The target is DNA-directed RNA polymerase subunit Rpo4 from Candidatus Woesearchaeota archaeon.

Target sequence: MKPKIISEEPMTLVEVKEYLKRLKEKNIELGFRAAKTEEYLNQVPVLDKKTAIELKEKLESLKITRLKPAMIVKIVDLVPKTLDDLKAVLQGFQSSVSTEDMKKILSVINDVVKE

Starting minibinder: SLFDDFLDNASPGDFVEDKNGYLFEARSARDEDGNPLVAIYAFDRRSRAVAILYLYPDGRTYVEDFQ

Here is the predicted structure of the unmutated complex.
């Protein structure tokens, strides 16, 4: 019987990986679908936990009204380094972020994620 | 199930652009009794949710297909 959900918040892929890791550390056997999901997630490049937390917090601290929580999670998951990549990441959302604010976002990304 | 098809066809590149494949999104959630769980959504190329995997902290899972 599927659960009835009363609240949801966006969650980064790093947080999902940590959730699955904690289940395994508690010796909880993952079911078939959860194990397949973990296998897939281990192939997705994501930031380390500390960097992902820092990036999320710094993006939130910008206080950009049009930058919604789900958009921040997508940025942390995909780490767009250029204006064009950031535009692609944000294009599916109903909230429009100005070019000026996108440049602030990019500055944070490139400061936190050095490459 | 539609979620199984998603897992079979997904690739790491599917997150960068809204193109060719399913999108994979997770949400931290609570059920009607207040219990925490993770809901993992699979979306099609048209950004419509096609399936959800629900994963509880005790390892229980449930799948919902949208068709």
């Amino acid at each position: 019987m599927k659960p009835k959900i009363i609240s949801e918040e966006p969650m980064t892929l790093v947080e999902v990986k940590e959730y699955l890791k904690r289940l395994k550390e508690k010796n909880i056997e993952l079911g078939f679908r959860a194990a397949k999901t973990e296998e897939y997630l281990n192939q997705v490049p994501v930031l380390d936990k500390k960097t992902a937390i820092e990036l999320k917090e710094k993006l939130e601290s910008l206080k950009i009204t049009r930058l919604k929580p789900a958009m921040i999670v997508k940025i942390v998951d995909l780490v767009p380094k250029t204006l064009d990549d950031l535009k692609a990441v944000l294009q599916g959302f109903q909230s429009s972020v100005s070019t000026e604010d996108m440049k602030k976002i990019l500055s944070v990304i490139n400061d936190v994620v050095k490459e | 199930s539609l979620f199984d098809d998603f897992l079979d066809n997904a690739s790491p590149g599917d997150f960068v652009e809204d193109k060719n494949g399913y999108l994979f999104e997770a949400r931290s959630a609570r059920d009607e009794d207040g219990n925490p769980l993770v809901a993992i959504y699979a979306f099609d190329r048209r950004s419509r949710a096609v399936a959800i995997l629900y994963l509880y902290p005790d390892g229980r899972t449930y799948v919902e297909d949208f068709q």

Every structure and binding effect described here is a computational prediction, not a measurement.

The first mutant carries S11->A and L55->R. Binder S11 makes a backbone hydrogen bond with target Y40; L55, on strand 3, makes one with target Y19 and rests against Y19, L23 and A34. The predicted outcome is a large loss of binding. No reliable pose emerges. A charge in that nonpolar patch is a plausible cause, though neither swap is isolated.

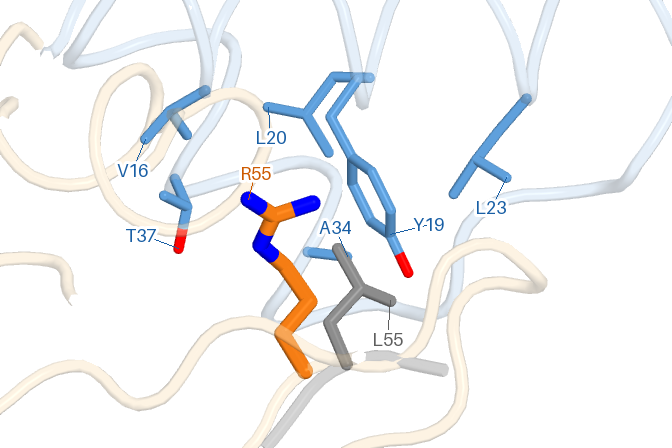
L55->R laid onto the earlier pose near target Y19, L23 and A34, with the old side chain gray, the new one orange and target residues blue. Throughout, dashed lines are the polar contacts of just the one model drawn; the discussion ignores those that don't recur across predictions.

Next come D31->I, E32->Q and L55->S. Binder D31 grazes target P3 through I6, E32 pairs backbones with target K4, and L55 sits as before. So changed, the binder is predicted to bind far less readily. Its placement is again uncertain. Serine may leave the nonpolar patch uncovered, but the other swaps could contribute.

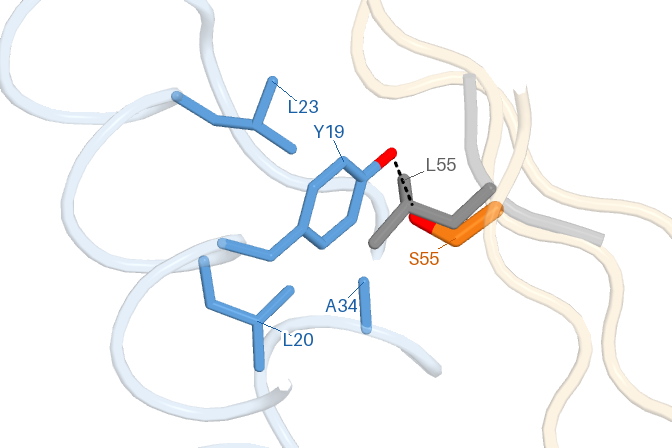
L55->S with target Y19, L20, L23 and A34.

I40->L alters a strand 2 residue that only brushes target V16 and T37. Predicted binding stays put. The leucine settles against target T37, apparently an even trade between similar side chains.

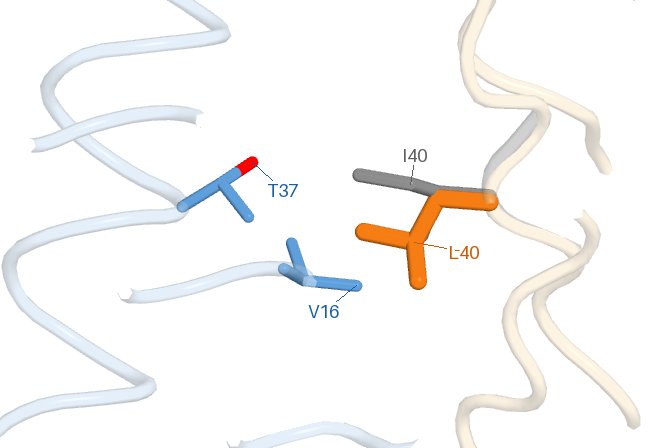
I40->L with target V16 and T37.

V16->S changes a binder loop residue with no steady target contact, and F24->L a strand 1 residue lying against target Y40. This is likely a better binder than the start, and it becomes the running best. L24 keeps the Y40 contact, so a ring seems unnecessary, and S16 grazes the same tyrosine. Binder L55 gains target L20 but loses its hydrogen bond to Y19. Neither swap can be credited alone.

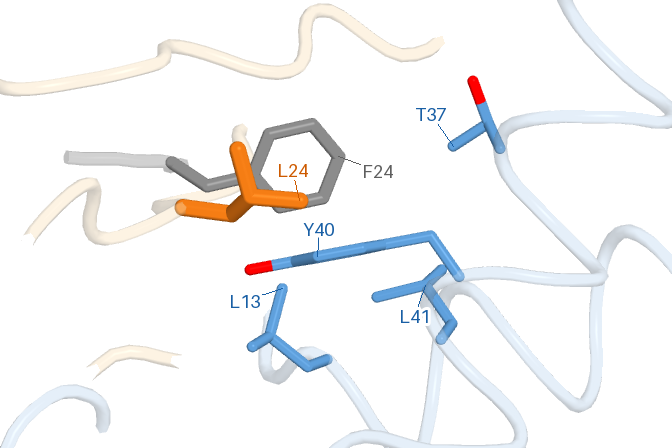
F24->L with target L13, T37, Y40 and L41.

The next set is E17->M, S28->E and A29->L. Binder E17 has no lasting contact, S28 pairs backbones with target E9 and touches M11, and A29 meets target I5 and E8. In prediction, the set matches the running best and is dropped. M17 reaches target L78, P80, D85 and V89, E28 keeps the backbone pairing, and L29 keeps the alanine's partners. Binder R27 and Y41 lose contacts with target E8, perhaps offsetting the gains.

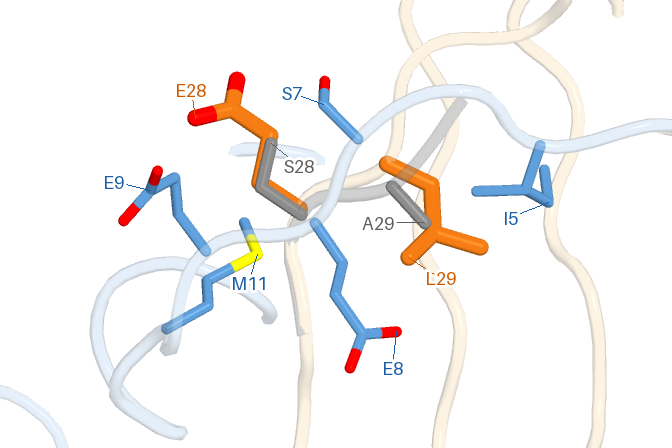
S28->E and A29->L with target I5, E8, E9 and M11.

L55->F is paired with P57->V. Binder L55 now lies against target Y19 and L20, while loop residue P57 skims target Y19, L23 and I28. The computed outcome is a loss of binding. F55 finds the same partners and V57 leans on Y19, while binder P12 loses target Y40. The bulkier ring or a looser loop could be responsible.

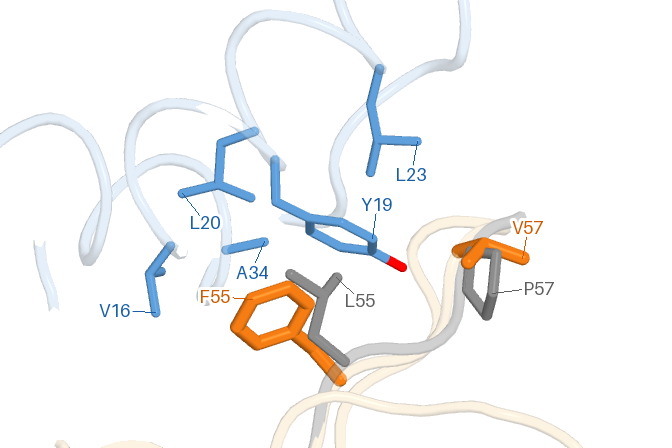
L55->F and P57->V with target Y19, L20 and L23.

A26->L enlarges a strand 1 residue that touches target M11 and pairs with its backbone. The binder is now expected to bind less readily. Leucine keeps the pairing and reaches target L13 and V16, but binder P12 loses target Y40 and R27 loses target E9. The extra bulk probably shifts the binder's seating.

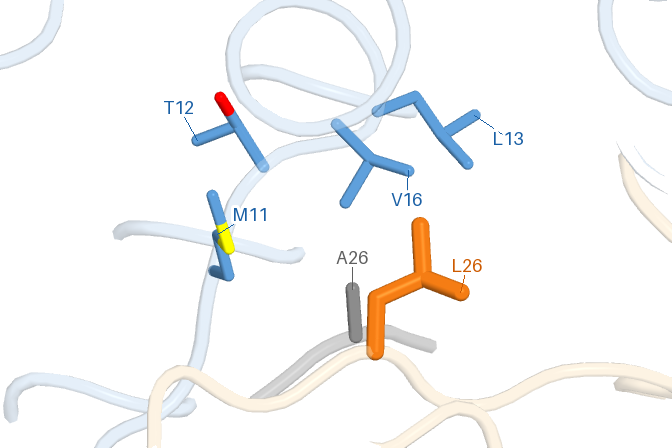
A26->L with target M11, L13 and V16.

S11->D changes a loop residue that has no steady contact in the running best. Predicted binding goes up, and the swap is kept. Aspartate only grazes target Y40, but binder L7 gains target T37 and F15 gains target L13 and L78, while E25 loses its salt bridge to target K74. The benefit may be indirect, through the loop's shape.

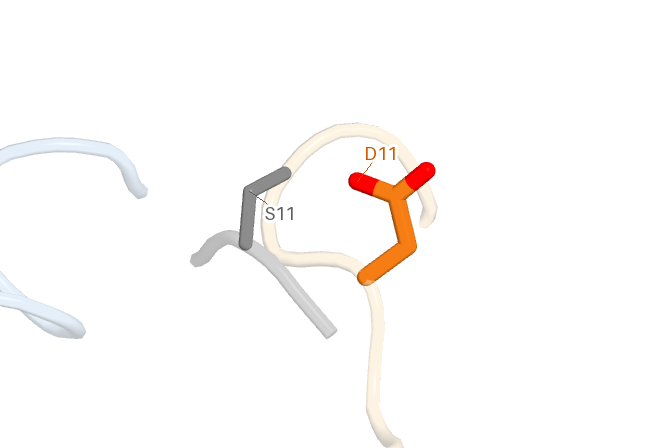
S11->D, with the old binder laid onto the new pose and no target residue close enough to draw.

S28->P comes with E64->D. Binder S28 pairs with the backbone of target E9, and E64, on strand 4, forms a salt bridge with target K2. This is likely a far poorer binder than the running best. The complex cannot be modelled with confidence. Proline lacks the amide hydrogen used in strand pairing, making it the main suspect, though the shorter acid may also matter.

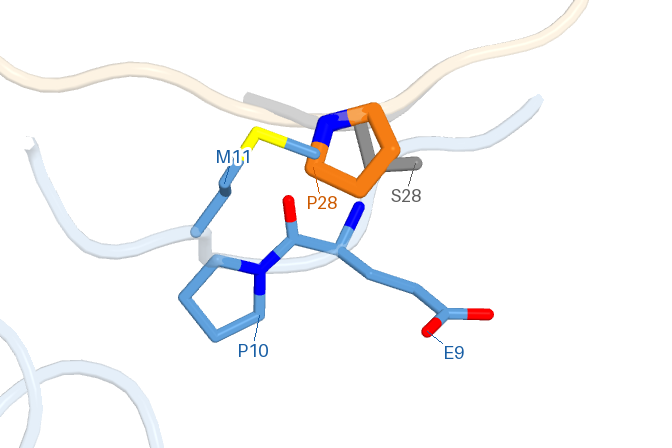
S28->P with target E9, P10 and M11.

D8->E lengthens a helix 1 residue that forms a salt bridge with target K36. Its predicted standing is level with the running best, and it is set aside. Glutamate holds no steady contact, which suggests the bridge is dispensable.

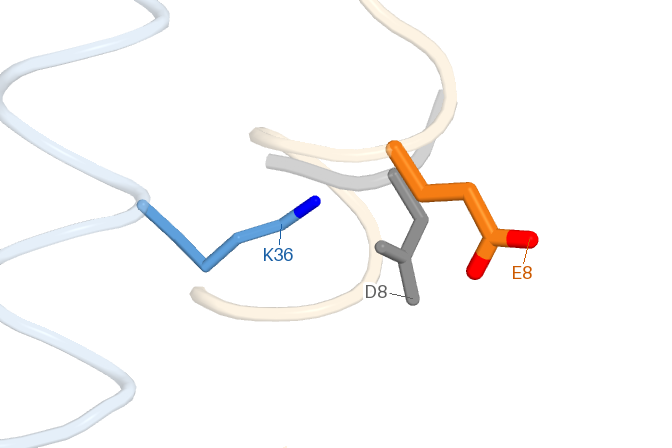
D8->E with target K36.

L24->Q and R30->M both fall on strand 1, where L24 touches target Y40 and R30 pairs backbones with target I6 and S7. The modelled result is a loss of binding. Both interactions survive and M30 adds contact with I6, but binder L7 loses target T37 and Y40. Polar glutamine may suit the tyrosine less well than leucine or phenylalanine, though its effect is not isolated.

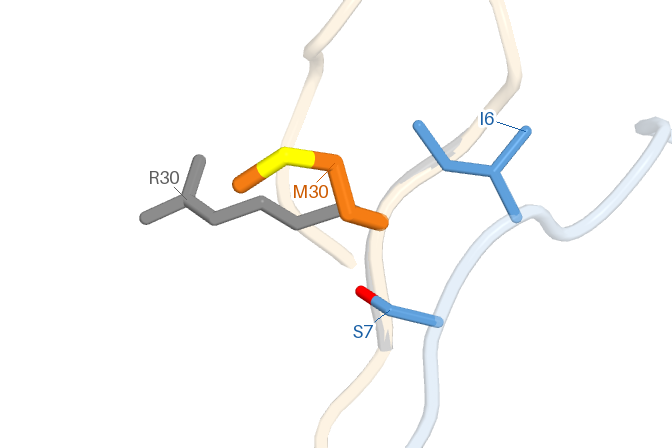
R30->M with target I6 and S7.

S16->K replaces a loop serine that now brushes target L78. The binder is predicted to bind as before, so serine stays. Lysine lies against L78 and hydrogen-bonds to its backbone, but binder L7 loses target T37 and Y40, possibly cancelling the gain.

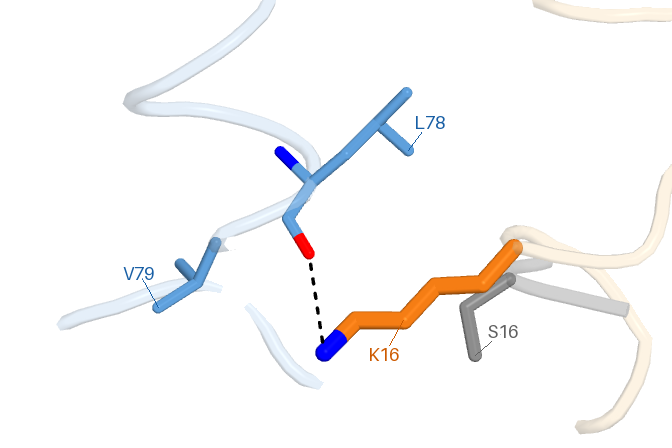
S16->K with target L78 and V79.

S28->P returns, with V38->T. Binder S28 pairs with target E9, and V38, on strand 2, rests against target M11 and Y19. Computed binding goes down sharply. P28 pairs with target I6 instead, binder R30 loses its backbone bond to I6, and T38 scarcely reaches the valine's partners. The strand appears to slip out of register. Both proline mutants fare badly, whereas glutamate at 28 preserves the pairing.

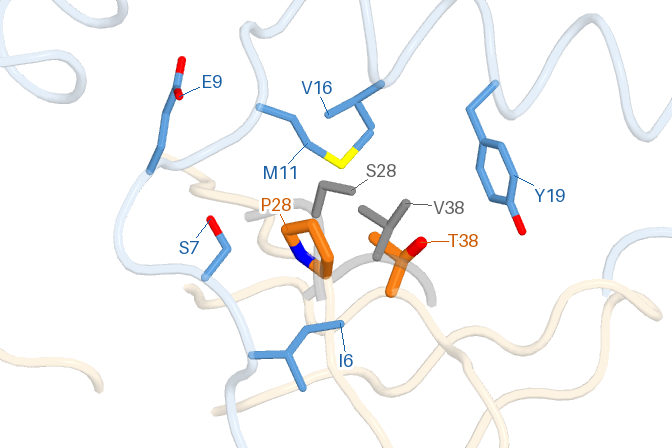
S28->P and V38->T with target I6, E9, M11 and Y19.

D4->W and N20->A replace a helix 1 residue salt-bridged to target R33 and a loop residue with a backbone hydrogen bond to target K74. The mutant is likely a poorer binder than the running best. Neither new residue holds a contact, although binder E25 regains target K74. Either lost polar link could explain the decline.

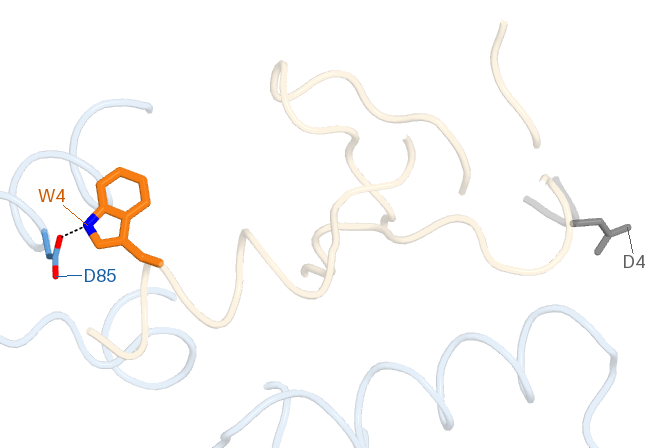
D4->W near target D85, with the old binder laid onto the new pose.

The next mutant combines D8->E, F15->Q and Y41->E. Binder D8 bridges to target K36, F15 covers target L13, V44, P45, D77 and L78, and Y41 hydrogen-bonds to target E8. The set is predicted to outperform the running best and replaces it. Q15 retains only V44, the new glutamates have no steady partners, and binder A10 gains a backbone hydrogen bond to target Y40. With so much lost, the contacts do not explain the gain.

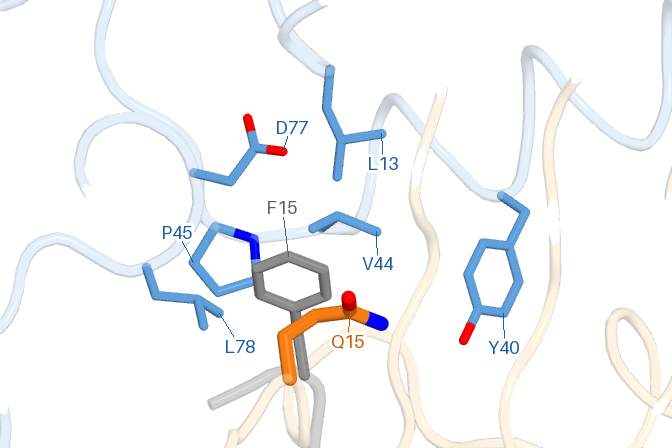
F15->Q with target L13, V44, P45, D77 and L78.

E17->R comes with L55->V. Binder E17 now forms a salt bridge with target K74 and touches A88 and V89; L55 lies against target Y19 and L20. The predicted outcome is no real change in binding, and neither swap is kept. R17 loses those contacts, while V55 gives up L20 but restores the backbone hydrogen bond to Y19. The effects may cancel.

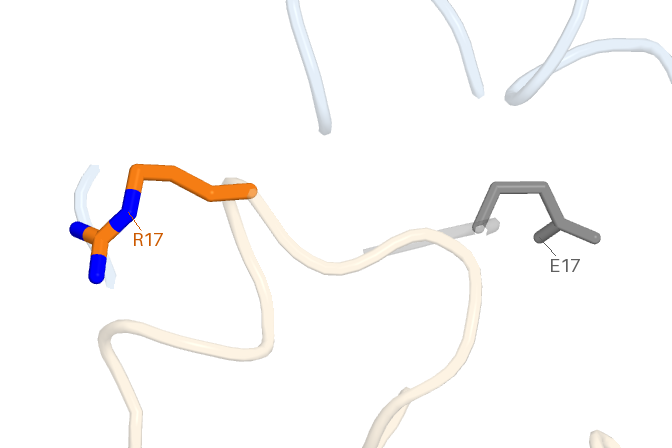
E17->R, with the old binder laid onto the new pose and no target residue near enough to show.

L55->V is then paired with F66->L. Binder L55 still meets target Y19 and L20, and F66 has no steady contact. The binder is now predicted to bind more readily and becomes the running best. V55 again touches and hydrogen-bonds to Y19, L66 stays free of the target, and binder F3 gains target R33. Compact, strand-favoring valine may seat the backbone better, but L66 could help indirectly.

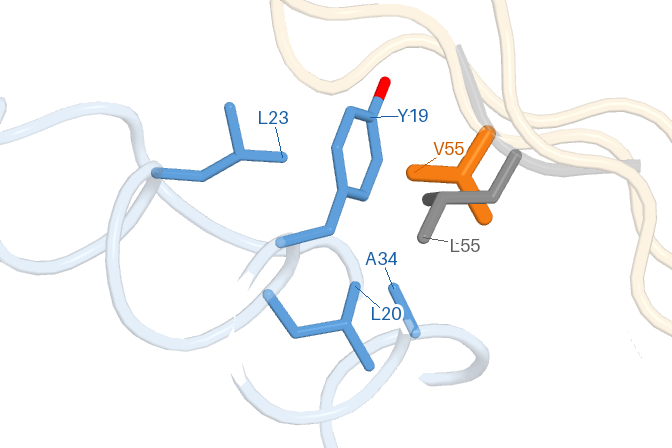
L55->V with target Y19, L20, L23 and A34.

P12->A alters a loop residue nestled against target Y40, Q43 and V44. Predicted binding goes down steeply. Alanine keeps those partners, but binder F3 loses target R33 and L7 loses target T37 and Y40. Proline's rigidity probably holds the preceding helix in position.

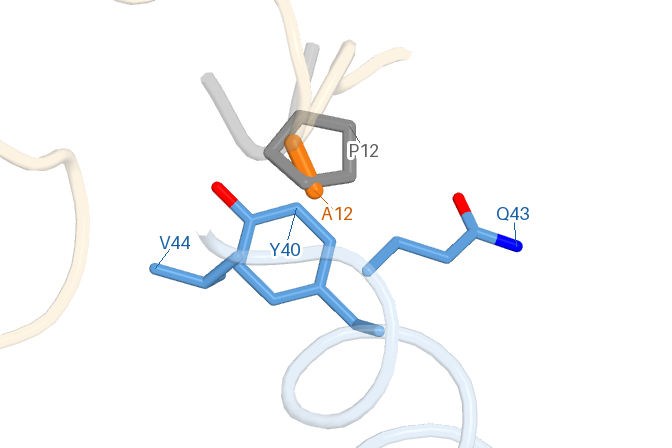
P12->A with target Y40, Q43 and V44.

The best design overall carries D8->E, S11->D, F15->Q, V16->S, F24->L, Y41->E, L55->V and F66->L. It is predicted to bind far better than the start, with a confidently modelled interface.

Final sequence: SLFDDFLENADPGDQSEDKNGYLLEARSARDEDGNPLVAIEAFDRRSRAVAILYVYPDGRTYVEDLQ

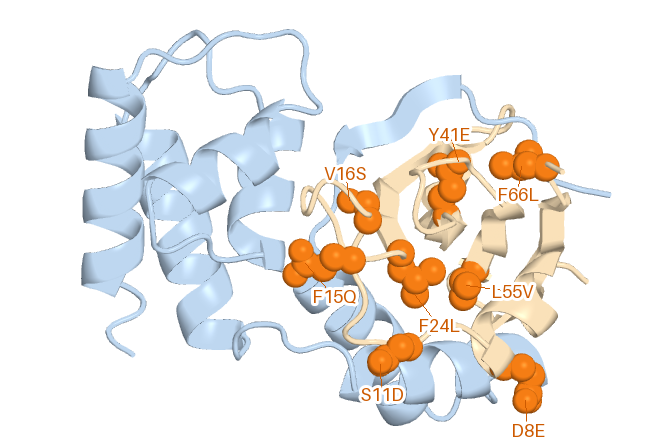
The final complex, with the target pale blue, the binder pale orange and side chains that differ from the start as orange spheres.

The predictions favor a binder that pairs backbones with the target's N-terminal stretch: binder A26, S28, R30 and E32 against target M11, E9, I6/S7 and K4. Position 26 does better small, and proline is best avoided at 28.

They also favor nonpolar cover for the target's helices. Binder L7, P12 and L24 surround target Y40, with proline at 12 the clearest single preference. Binder V38 and V55 meet target Y19; a modest aliphatic side chain suits 55, where mutants carrying arginine, serine or phenylalanine all fall behind, each alongside other swaps. In the final model, binder Y22 covers the patch around target L13, V44 and L78.

Among polar residues, the predictions favor aspartate over serine at binder 11 and retain salt bridges from binder D4, E25, R27 and E64 to target R33, K74, E8 and K2, though none of these is tested alone. Larger side chains that add local contacts while displacing the binder's hold around target T37 and Y40 bring no predicted benefit.